Nanobody design against a chemokine interleukin-8-like protein

The target is a chemokine interleukin-8-like domain-containing protein from Percomorphaceae.

Target sequence, possibly one domain of the protein: MKATVGLLLLLLTVYCWAAGRKSVTPGECCFHFFTGRIPVNNIVSVTKTHSDCLEKGFVVHTAKGKRFCVGHSVTWAQDAFNKEQNSD

Starting nanobody, numbered sequentially rather than by an antibody scheme: QVKLQQSGGGLVQPGGSLRLSCAASESIDNIIEWGWYRQAPGNQRELVATIDSDGSTNYADSVKGRFTISRDNAKNTVYLQMNNLEPGDTAVYYCNLVYRPDEYSFFGYWGQGTQVTVSS

Computed backbone of the complex, before any changes:
């Protein structure tokens, strides 16, 4: 039937498009979040986790070379991220 | 940057079998677990199976006895053997791995997703 063929072709194109576009995996994600605080002087950089990660957050890089997952709603991390964005 | 490359999905009849594979582009130290998850349209991503660093496995009740997770550390690969597939198993399947670079945070990666369709 014409409608059935059209639906099948639509599903195939969506599948192919998704598979092709999704060949690049999401970047690193956080699976547990640090709940403490990192002093501003120890922060080297703050990046957002990839939008395809299930839980949104920040990755905070410190002067000692450690990486911390911090929740996206945590104010000091938001402030640090926003400050870094405005510096360039 | 580690990438998880998935393969092995497709269209299968009820009662059929498929094996999914998920290979990491490089080895990762301090892996805690590998996992398989699935997401049907309109639903949240749900756990299917995990295998941790000591080989302990966990399965969702809906797949116990039908699905088997395994891994090959030399190939940086995790597998999901799916037997007796049912239409309710239709979903996009995602692998992940979780590792702990230090004591403070767990990091990980997701695979790109692989469609499994079980249709009569």
């Amino acid at each position: 039937m014409k409608a059935t063929v059209g639906l099948l072709l639509l599903l195939l194109t969506v599948y192919c498009w998704a598979a092709g576009r999704k060949s690049v995996t999401p970047g690193e994600c956080c699976f547990h979040f640090f709940t403490g605080r990192i002093p501003v002087n120890n922060i080297v950089s703050v990046t957002k986790t990839h939008s395809d990660c299930l839980e949104k957050g920040f990755v905070v890089h410190t002067a000692k070379g450690k990486r911390f997952c911090v929740g996206h709603s945590v104010t000091w991390a938001q402030d640090a991220f926003n400050k870094e964005q405005n510096s360039d | 940057q580690v990438k998880l490359q998935q393969s092995g999905g497709g269209l299968v009849q009820p009662g059929g079998s498929l094996r999914l594979s998920c290979a990491a582009s490089e080895s990762i130290d301090n892996i805690i677990e590998w996992g398989w998850y699935r997401q049907a349209p309109g639903n949240q991503r749900e756990l299917v199976a995990t295998i941790d660093s000591d080989g302990s496995t966990n399965y969702a009740d809906s797949v116990k006895g039908r699905f088997t997770i395994s891994r090959d550390n030399a190939k940086n690969t995790v597998y999901l053997q799916m037997n007796n597939l049912e239409p309710g198993d239709t979903a996009v399947y995602y692998c992940n791995l979780v590792y702990r670079p230090d004591e403070y945070s767990f990091f990980g990666y997701w695979g790109q997703g692989t469609q499994v369709t079980v249709s009569s």

All structures and binding effects described here are computed, and none is measured.

1. The first design combines N96Y and S105L in the nanobody's CDR3, and the result is a large predicted loss against the start. Originally, binder N96 only grazes target F31, while binder S105 rests against target C69 and hydrogen-bonds to its backbone. The variant has no reliable modelled placement. Leucine lacks serine's hydroxyl and tyrosine needs more room than asparagine, so either could be responsible. The starting nanobody remains the running best.

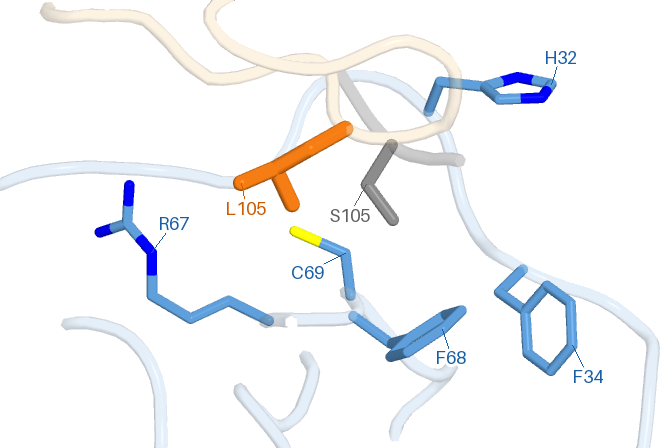
Binder S105L near target F34, F68 and C69, with the old side chain in gray, the new one in orange and target residues in blue. Dashes in these pictures mark polar contacts in a single prediction; only those that persist from model to model count as bonds in the text.

2. L97F and F107W, both in CDR3, are together predicted to be very harmful. Binder L97 makes only marginal contact with target F31, but binder F107 nestles among target E28, V59, R67 and C69. The model cannot settle on a complex for the variant. Tryptophan may be too bulky for a site that suits a phenyl ring, although its effect cannot be separated from that of L97F.

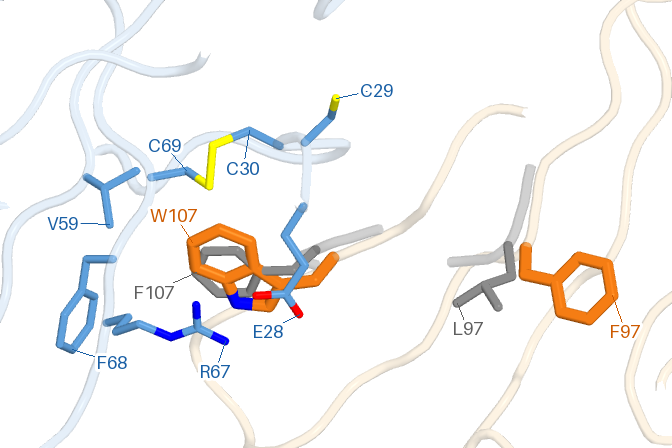
Binder F107W and L97F, shown with target residues including E28, V59, R67 and C69.

3. With Y109V in CDR3, the nanobody is far less likely to bind, by the model. The tyrosine lies against target loop residues G27 and E28 and forms a hydrogen bond with E28. Valine is short and has no polar group, so it probably supplies neither the reach nor the bond. Its own contacts are too uncertain to describe.

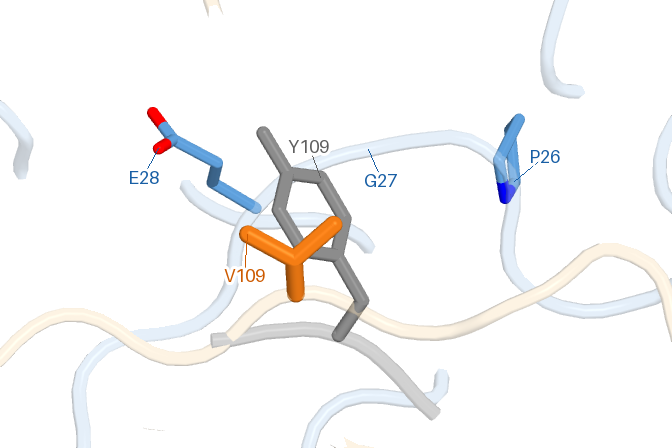
Binder Y109V beside target P26, G27 and E28.

4. Y99D, also in CDR3, gives a large predicted loss. Binder Y99 hydrogen-bonds to both E28 and R67 of the target, whereas the aspartate variant has no dependable pose. An acid might seem a good partner for target R67, but aspartate is much shorter than tyrosine and could also be repelled by target E28.

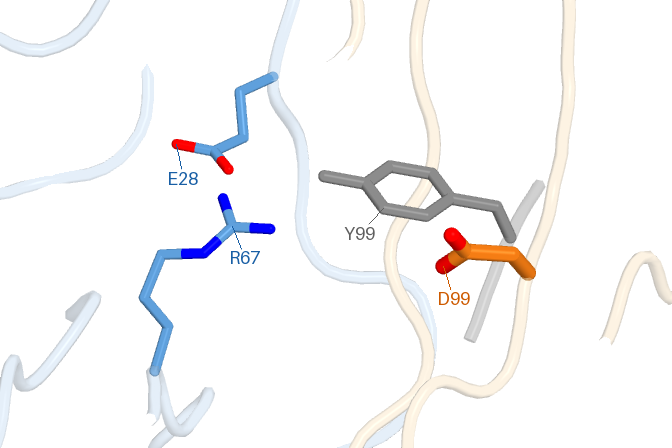
Binder Y99D with target E28 and R67.

5. Pairing F106S with Y109R in CDR3 is predicted to be harmless but no improvement, so neither is kept. Binder F106 lies against target F31 and H32 and shares a backbone hydrogen bond with F31. Serine gives up the packing on F31, but keeps that bond and adds hydrogen bonds to the backbone of H32. Binder R109 still touches target G27 and E28 without tyrosine's hydrogen bond, and binder Y99 loses its bond to target R67. Gains at one position may be offsetting losses at the others.

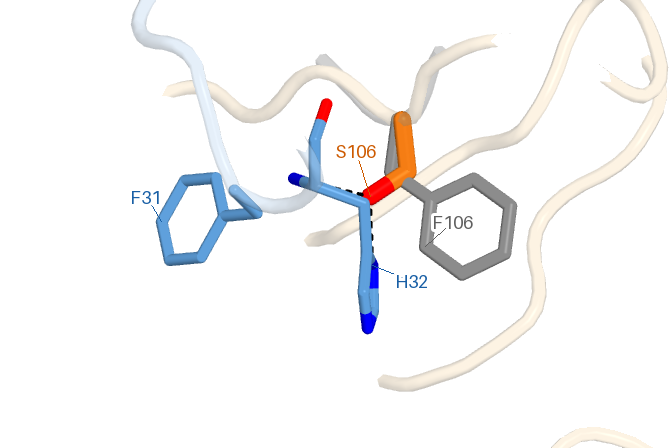
Binder F106S next to target F31 and H32.

6. D29S in CDR1 leaves predicted binding about the same. Neither aspartate nor serine makes a consistent contact with the target, so the negative charge here appears to matter little. The running best is unchanged.

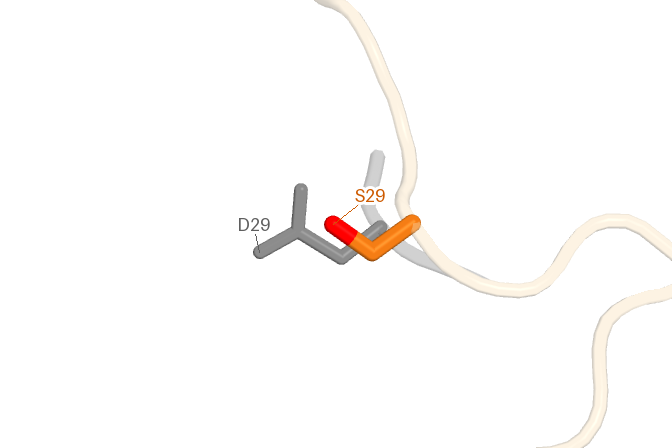
Binder D29S, with no target residue near enough to draw.

7. The model treats F106Y in CDR3 as neutral, and it is not carried forward. Tyrosine reproduces phenylalanine's packing against target F31 and H32, along with the backbone hydrogen bond to F31. The added hydroxyl seems to be accommodated without finding a partner on the target.

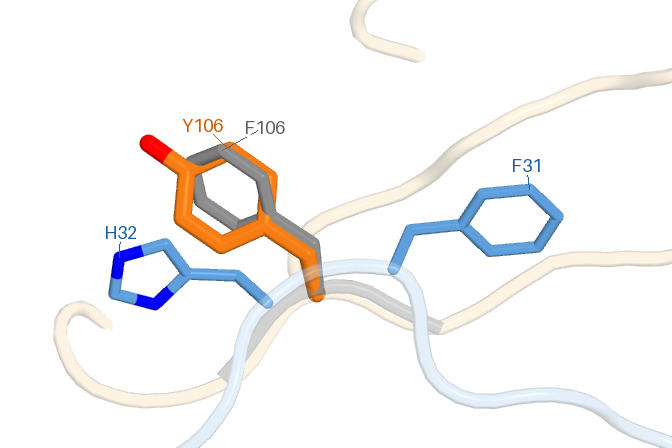
Binder F106Y alongside target F31 and H32.

8. S105D in CDR3 is predicted to be strongly harmful. Serine's hydrogen bond to the backbone of target C69 is at stake again, and the variant cannot be placed with confidence. A hydroxyl can donate a hydrogen bond, which neither a charged aspartate side chain nor the leucine of design 1 can do. Both results fit a need for a small donor close to the target strand, though only this design tests the position alone.

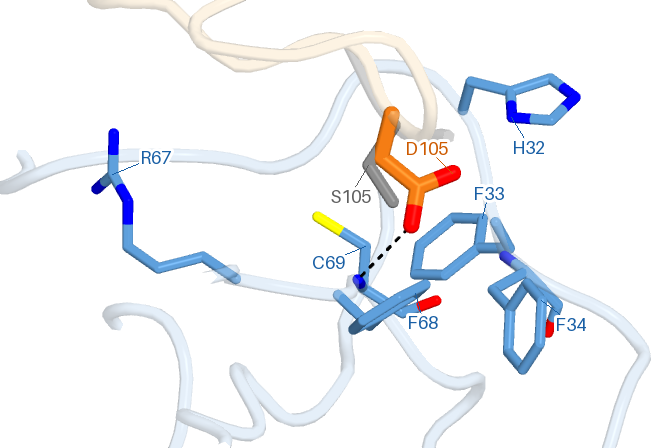
Binder S105D among target residues including H32, F34, F68 and C69.

9. Combining Y99W and G108V in CDR3 makes binding much less likely, by the model. In the running best, binder Y99 bridges target E28 and R67, and binder G108 pairs backbone to backbone with target C29. No trustworthy complex emerges for the variant. Tryptophan lacks the tyrosine hydroxyl, and valine may crowd the closely paired backbones, but the blame cannot be divided between them.

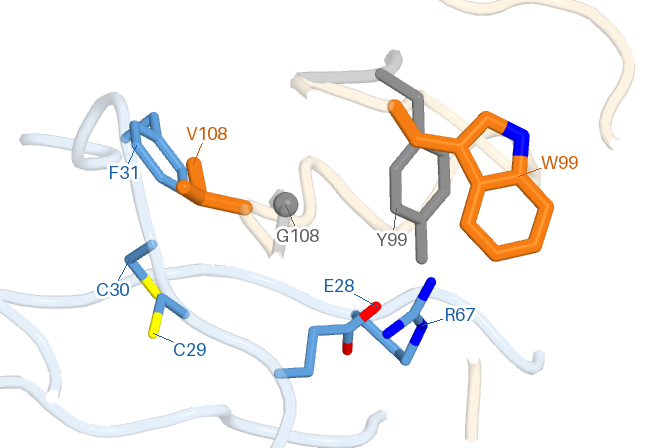
Binder G108V and Y99W, overlaid on the earlier design's pose, with target E28, C29, C30, F31 and R67.

10. Y109R on its own produces a large predicted loss. Tyrosine's contacts with target G27 and E28 give way to an uncertain pose. The comparison with design 5 is useful, because the same arginine is tolerated there in the company of F106S. That suggests the serine compensates for a costly substitution, perhaps through its extra bonds to target H32. A neutral pair need not consist of two neutral substitutions.

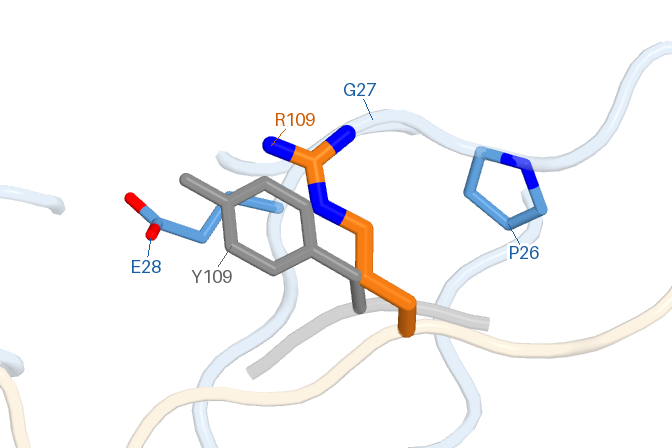
Binder Y109R near target P26, G27 and E28.

11. F107Y plus G108F, at adjacent CDR3 positions, is predicted to be very harmful. The original pair sets a plain ring against target E28, V59, R67 and C69, next to a backbone bond with target C29. The variant's contacts cannot be assigned reliably. Burying a new hydroxyl could be costly, as could forcing a ring into the space beside glycine. Both designs that enlarge binder G108 fare badly, but each carries a second substitution.

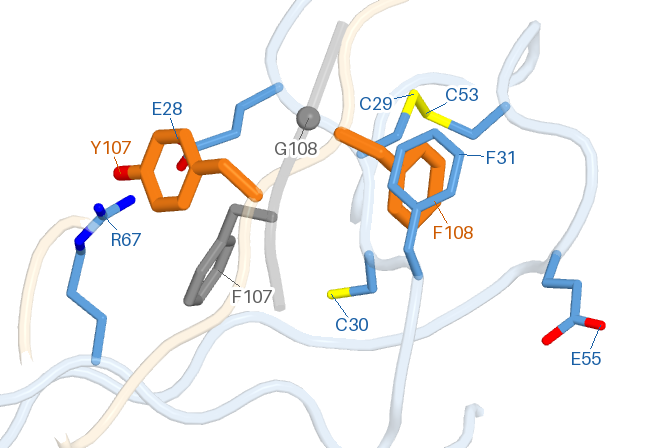
Binder F107Y and G108F, superimposed on the earlier design's pose, with target residues including E28, C29, F31 and R67.

12. D102G in CDR3 brings no appreciable predicted change. The aspartate only brushes target K66 and R67, and glycine has no lasting contact. Although opposite charges are close by, they apparently contribute little. The starting nanobody is still the running best.

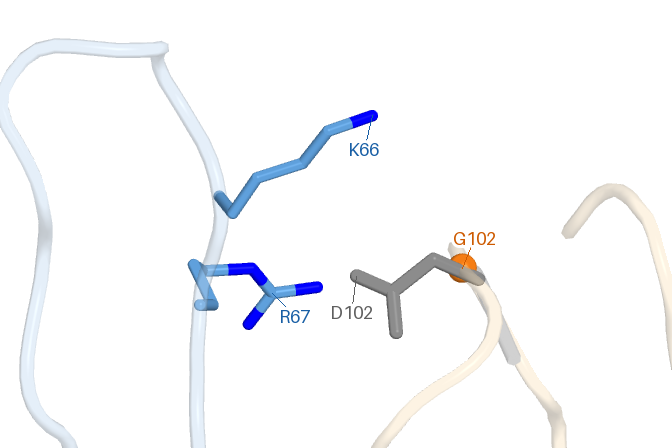
Binder D102G with target K66 and R67.

13. E33G in CDR1 together with F106G in CDR3 gives a predicted gain, and this design becomes the running best. Binder position 33 has no stable target contact before or after. At binder position 106, the ring's packing disappears, but the backbone now hydrogen-bonds to target H32 as well as F31. Binder R100 also gains a hydrogen bond to target H32. As with serine in design 5, a small residue may let the loop pair more fully with the target strand. Neither substitution is tested alone, so the credit belongs to the pair.

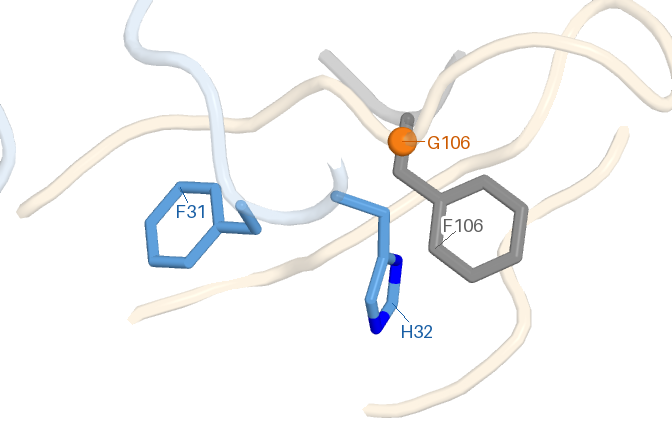
Binder F106G beside target F31 and H32.

14. Adding Y99N to the new running best causes a large predicted loss. Binder Y99 still links target E28 and R67 in this background, and with asparagine the model finds no convincing arrangement. Asparagine is uncharged and can form hydrogen bonds, so charge repulsion is unlikely to be the whole explanation for design 4. Both replacements may simply be too short.

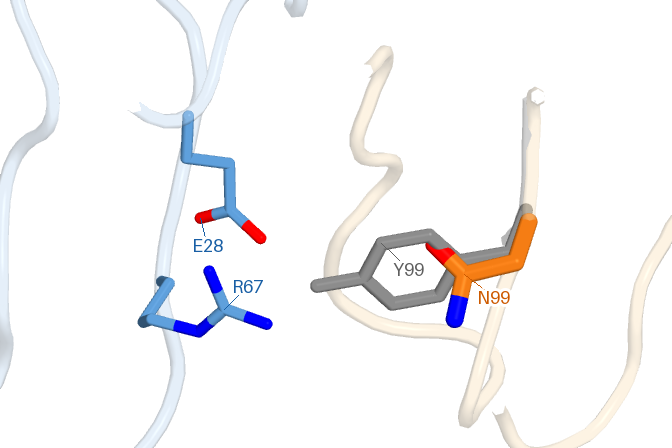
Binder Y99N, laid over the earlier design's pose, with target E28 and R67.

15. F107K leaves the nanobody far less likely to bind, by the model. The phenylalanine in the running best is surrounded by target E28, V59, R67, F68 and C69, while the lysine variant has no well-defined pose. Lysine could in principle pair with target E28, but it would also bring positive charge toward target R67 and the nonpolar side chains. This single substitution suggests that the site needs hydrophobic packing.

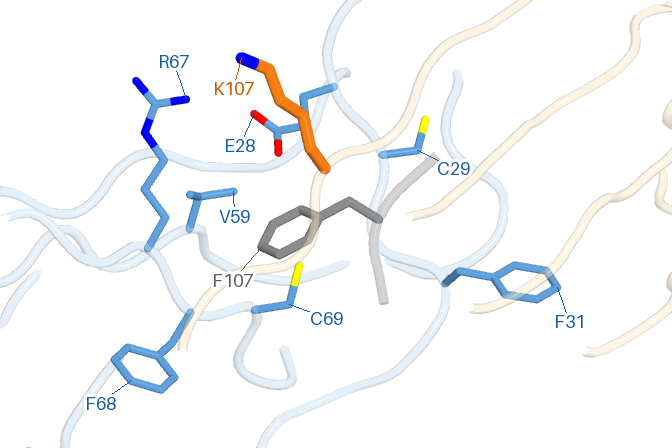
Binder F107K amid target residues including E28, V59, R67, F68 and C69.

16. I32D in CDR1 and Y109M in CDR3 are jointly predicted to be highly harmful. Binder I32 has only a glancing contact with target H32, whereas binder Y109 covers target G27 and E28 and bonds to the latter. The new complex is too uncertain to interpret. Methionine cannot replace the tyrosine hydroxyl, which fits the other results at this position, but exchanging a hydrophobic isoleucine for an acid could do damage of its own.

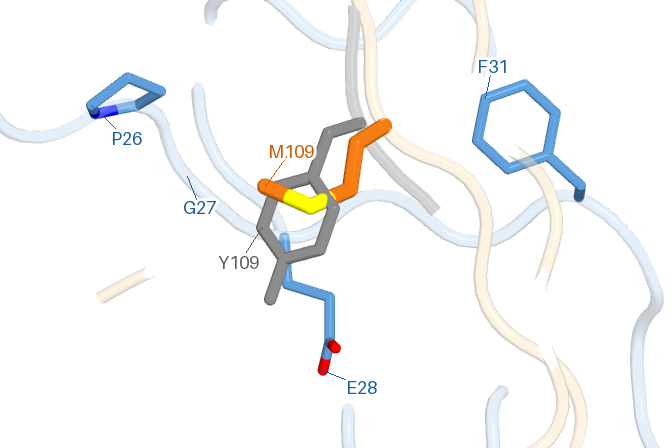
Binder Y109M, placed on the earlier design's pose, with target P26, G27, E28 and F31.

17. N58K in CDR2 is predicted to be helpful, and it joins E33G and F106G in the running best. Neither asparagine nor lysine makes a persistent contact with the target, so the contacts do not explain this gain.

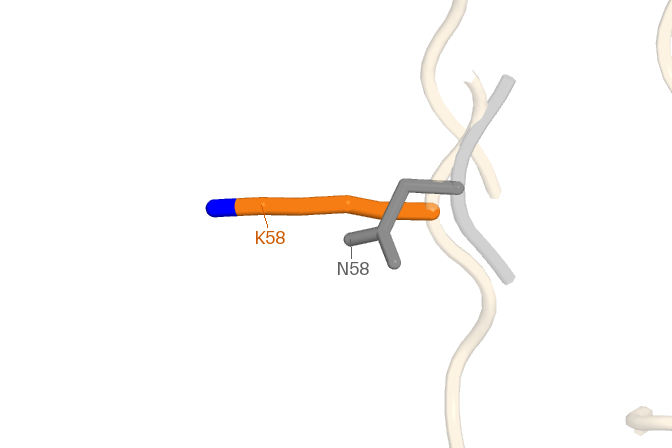
Binder N58K, with no target residue within drawing distance.

18. For Y99R, the model predicts a large loss. Tyrosine's bonds to target E28 and R67 are again at issue, and the variant cannot be positioned reliably. Arginine has the length that aspartate and asparagine lack, but a charge that attracts target E28 would tend to repel target R67. Taken together, the substitutions here point to a need for a neutral hydroxyl held out on a rigid ring, able to bond to both partners.

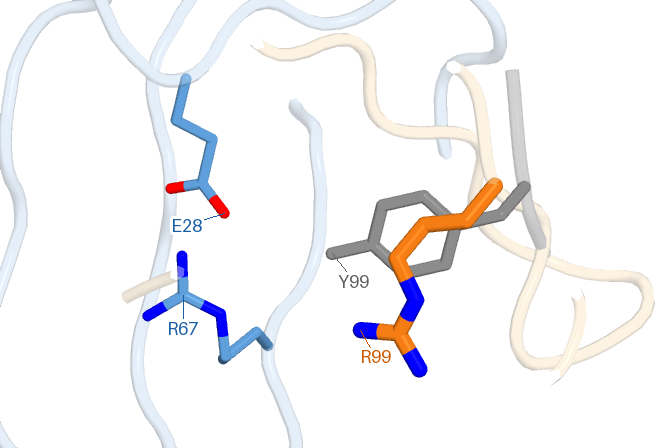
Binder Y99R alongside target E28 and R67.

19. G106R is predicted to be harmful, though less severely than the preceding substitution, and is not kept. Arginine lies against target F31 and H32 much as the original phenylalanine does. It retains glycine's backbone bond to F31 but loses the one to H32, and binder R100 no longer rests on target H32. A large side chain here seems to obstruct backbone pairing that is worth more than the added packing.

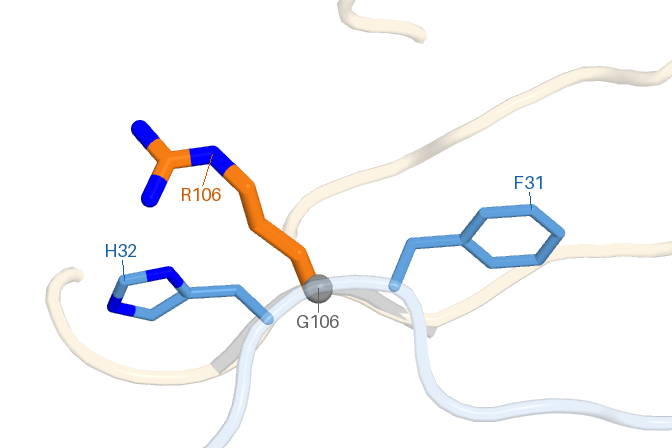
Binder G106R next to target F31 and H32.

The best design overall is design 17, which carries E33G, N58K and F106G. By the model it is far more likely to bind than the starting nanobody, and its interface is predicted with confidence.

Final sequence: QVKLQQSGGGLVQPGGSLRLSCAASESIDNIIGWGWYRQAPGNQRELVATIDSDGSTKYADSVKGRFTISRDNAKNTVYLQMNNLEPGDTAVYYCNLVYRPDEYSGFGYWGQGTQVTVSS

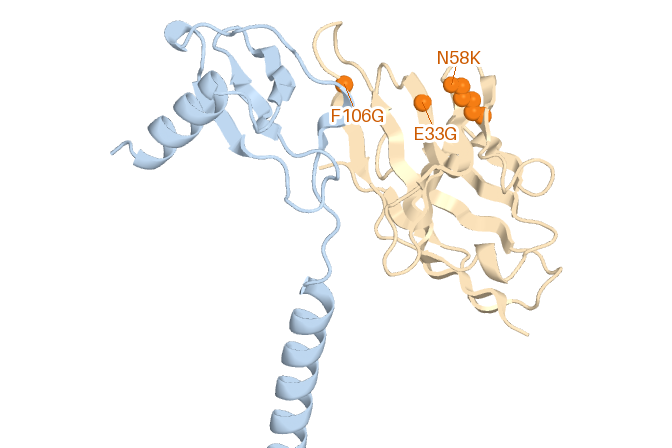
The whole final complex, with the target in pale blue, the binder in pale orange and the substitutions E33G, N58K and F106G as orange spheres.

Against this target, the predictions favor a CDR3 that runs along the target's strands and bonds to their backbone. Binder G106 pairs with target F31 and H32, binder G108 pairs with target C29, and binder S105 bonds to the backbone of target C69. Small residues suit these positions, with serine at 105 and glycine at 106 and 108. Aromatic rings are tolerated at 106, but only glycine and serine show the extra backbone bond to target H32. The case for glycine at 108 rests on its contact and on paired substitutions.

Three aromatic binder side chains appear to anchor this arrangement. The model favors tyrosine at 99 to bridge target E28 and R67, phenylalanine at 107 to fill the site around target V59 and C69, and tyrosine at 109 to cover target G27 and bond to E28. Around them, binder Y104 meets target F34 and F68, binder N96, V98 and W110 meet target F31, and binder R100 meets target H32. The framework's R45 and W110 also contact target L54. None of these supporting positions is tested alone.

The predictions argue against charged residues at binder positions 99, 105 and 107, against arginine at 106, and probably against bulk at 108. They also disfavor every tested replacement of Y99, and any of Y109 without a compensating substitution. Binder D29S and D102G make little difference, while G33 and K58 are worth retaining as parts of the best predicted design even though neither has a steady contact with the target.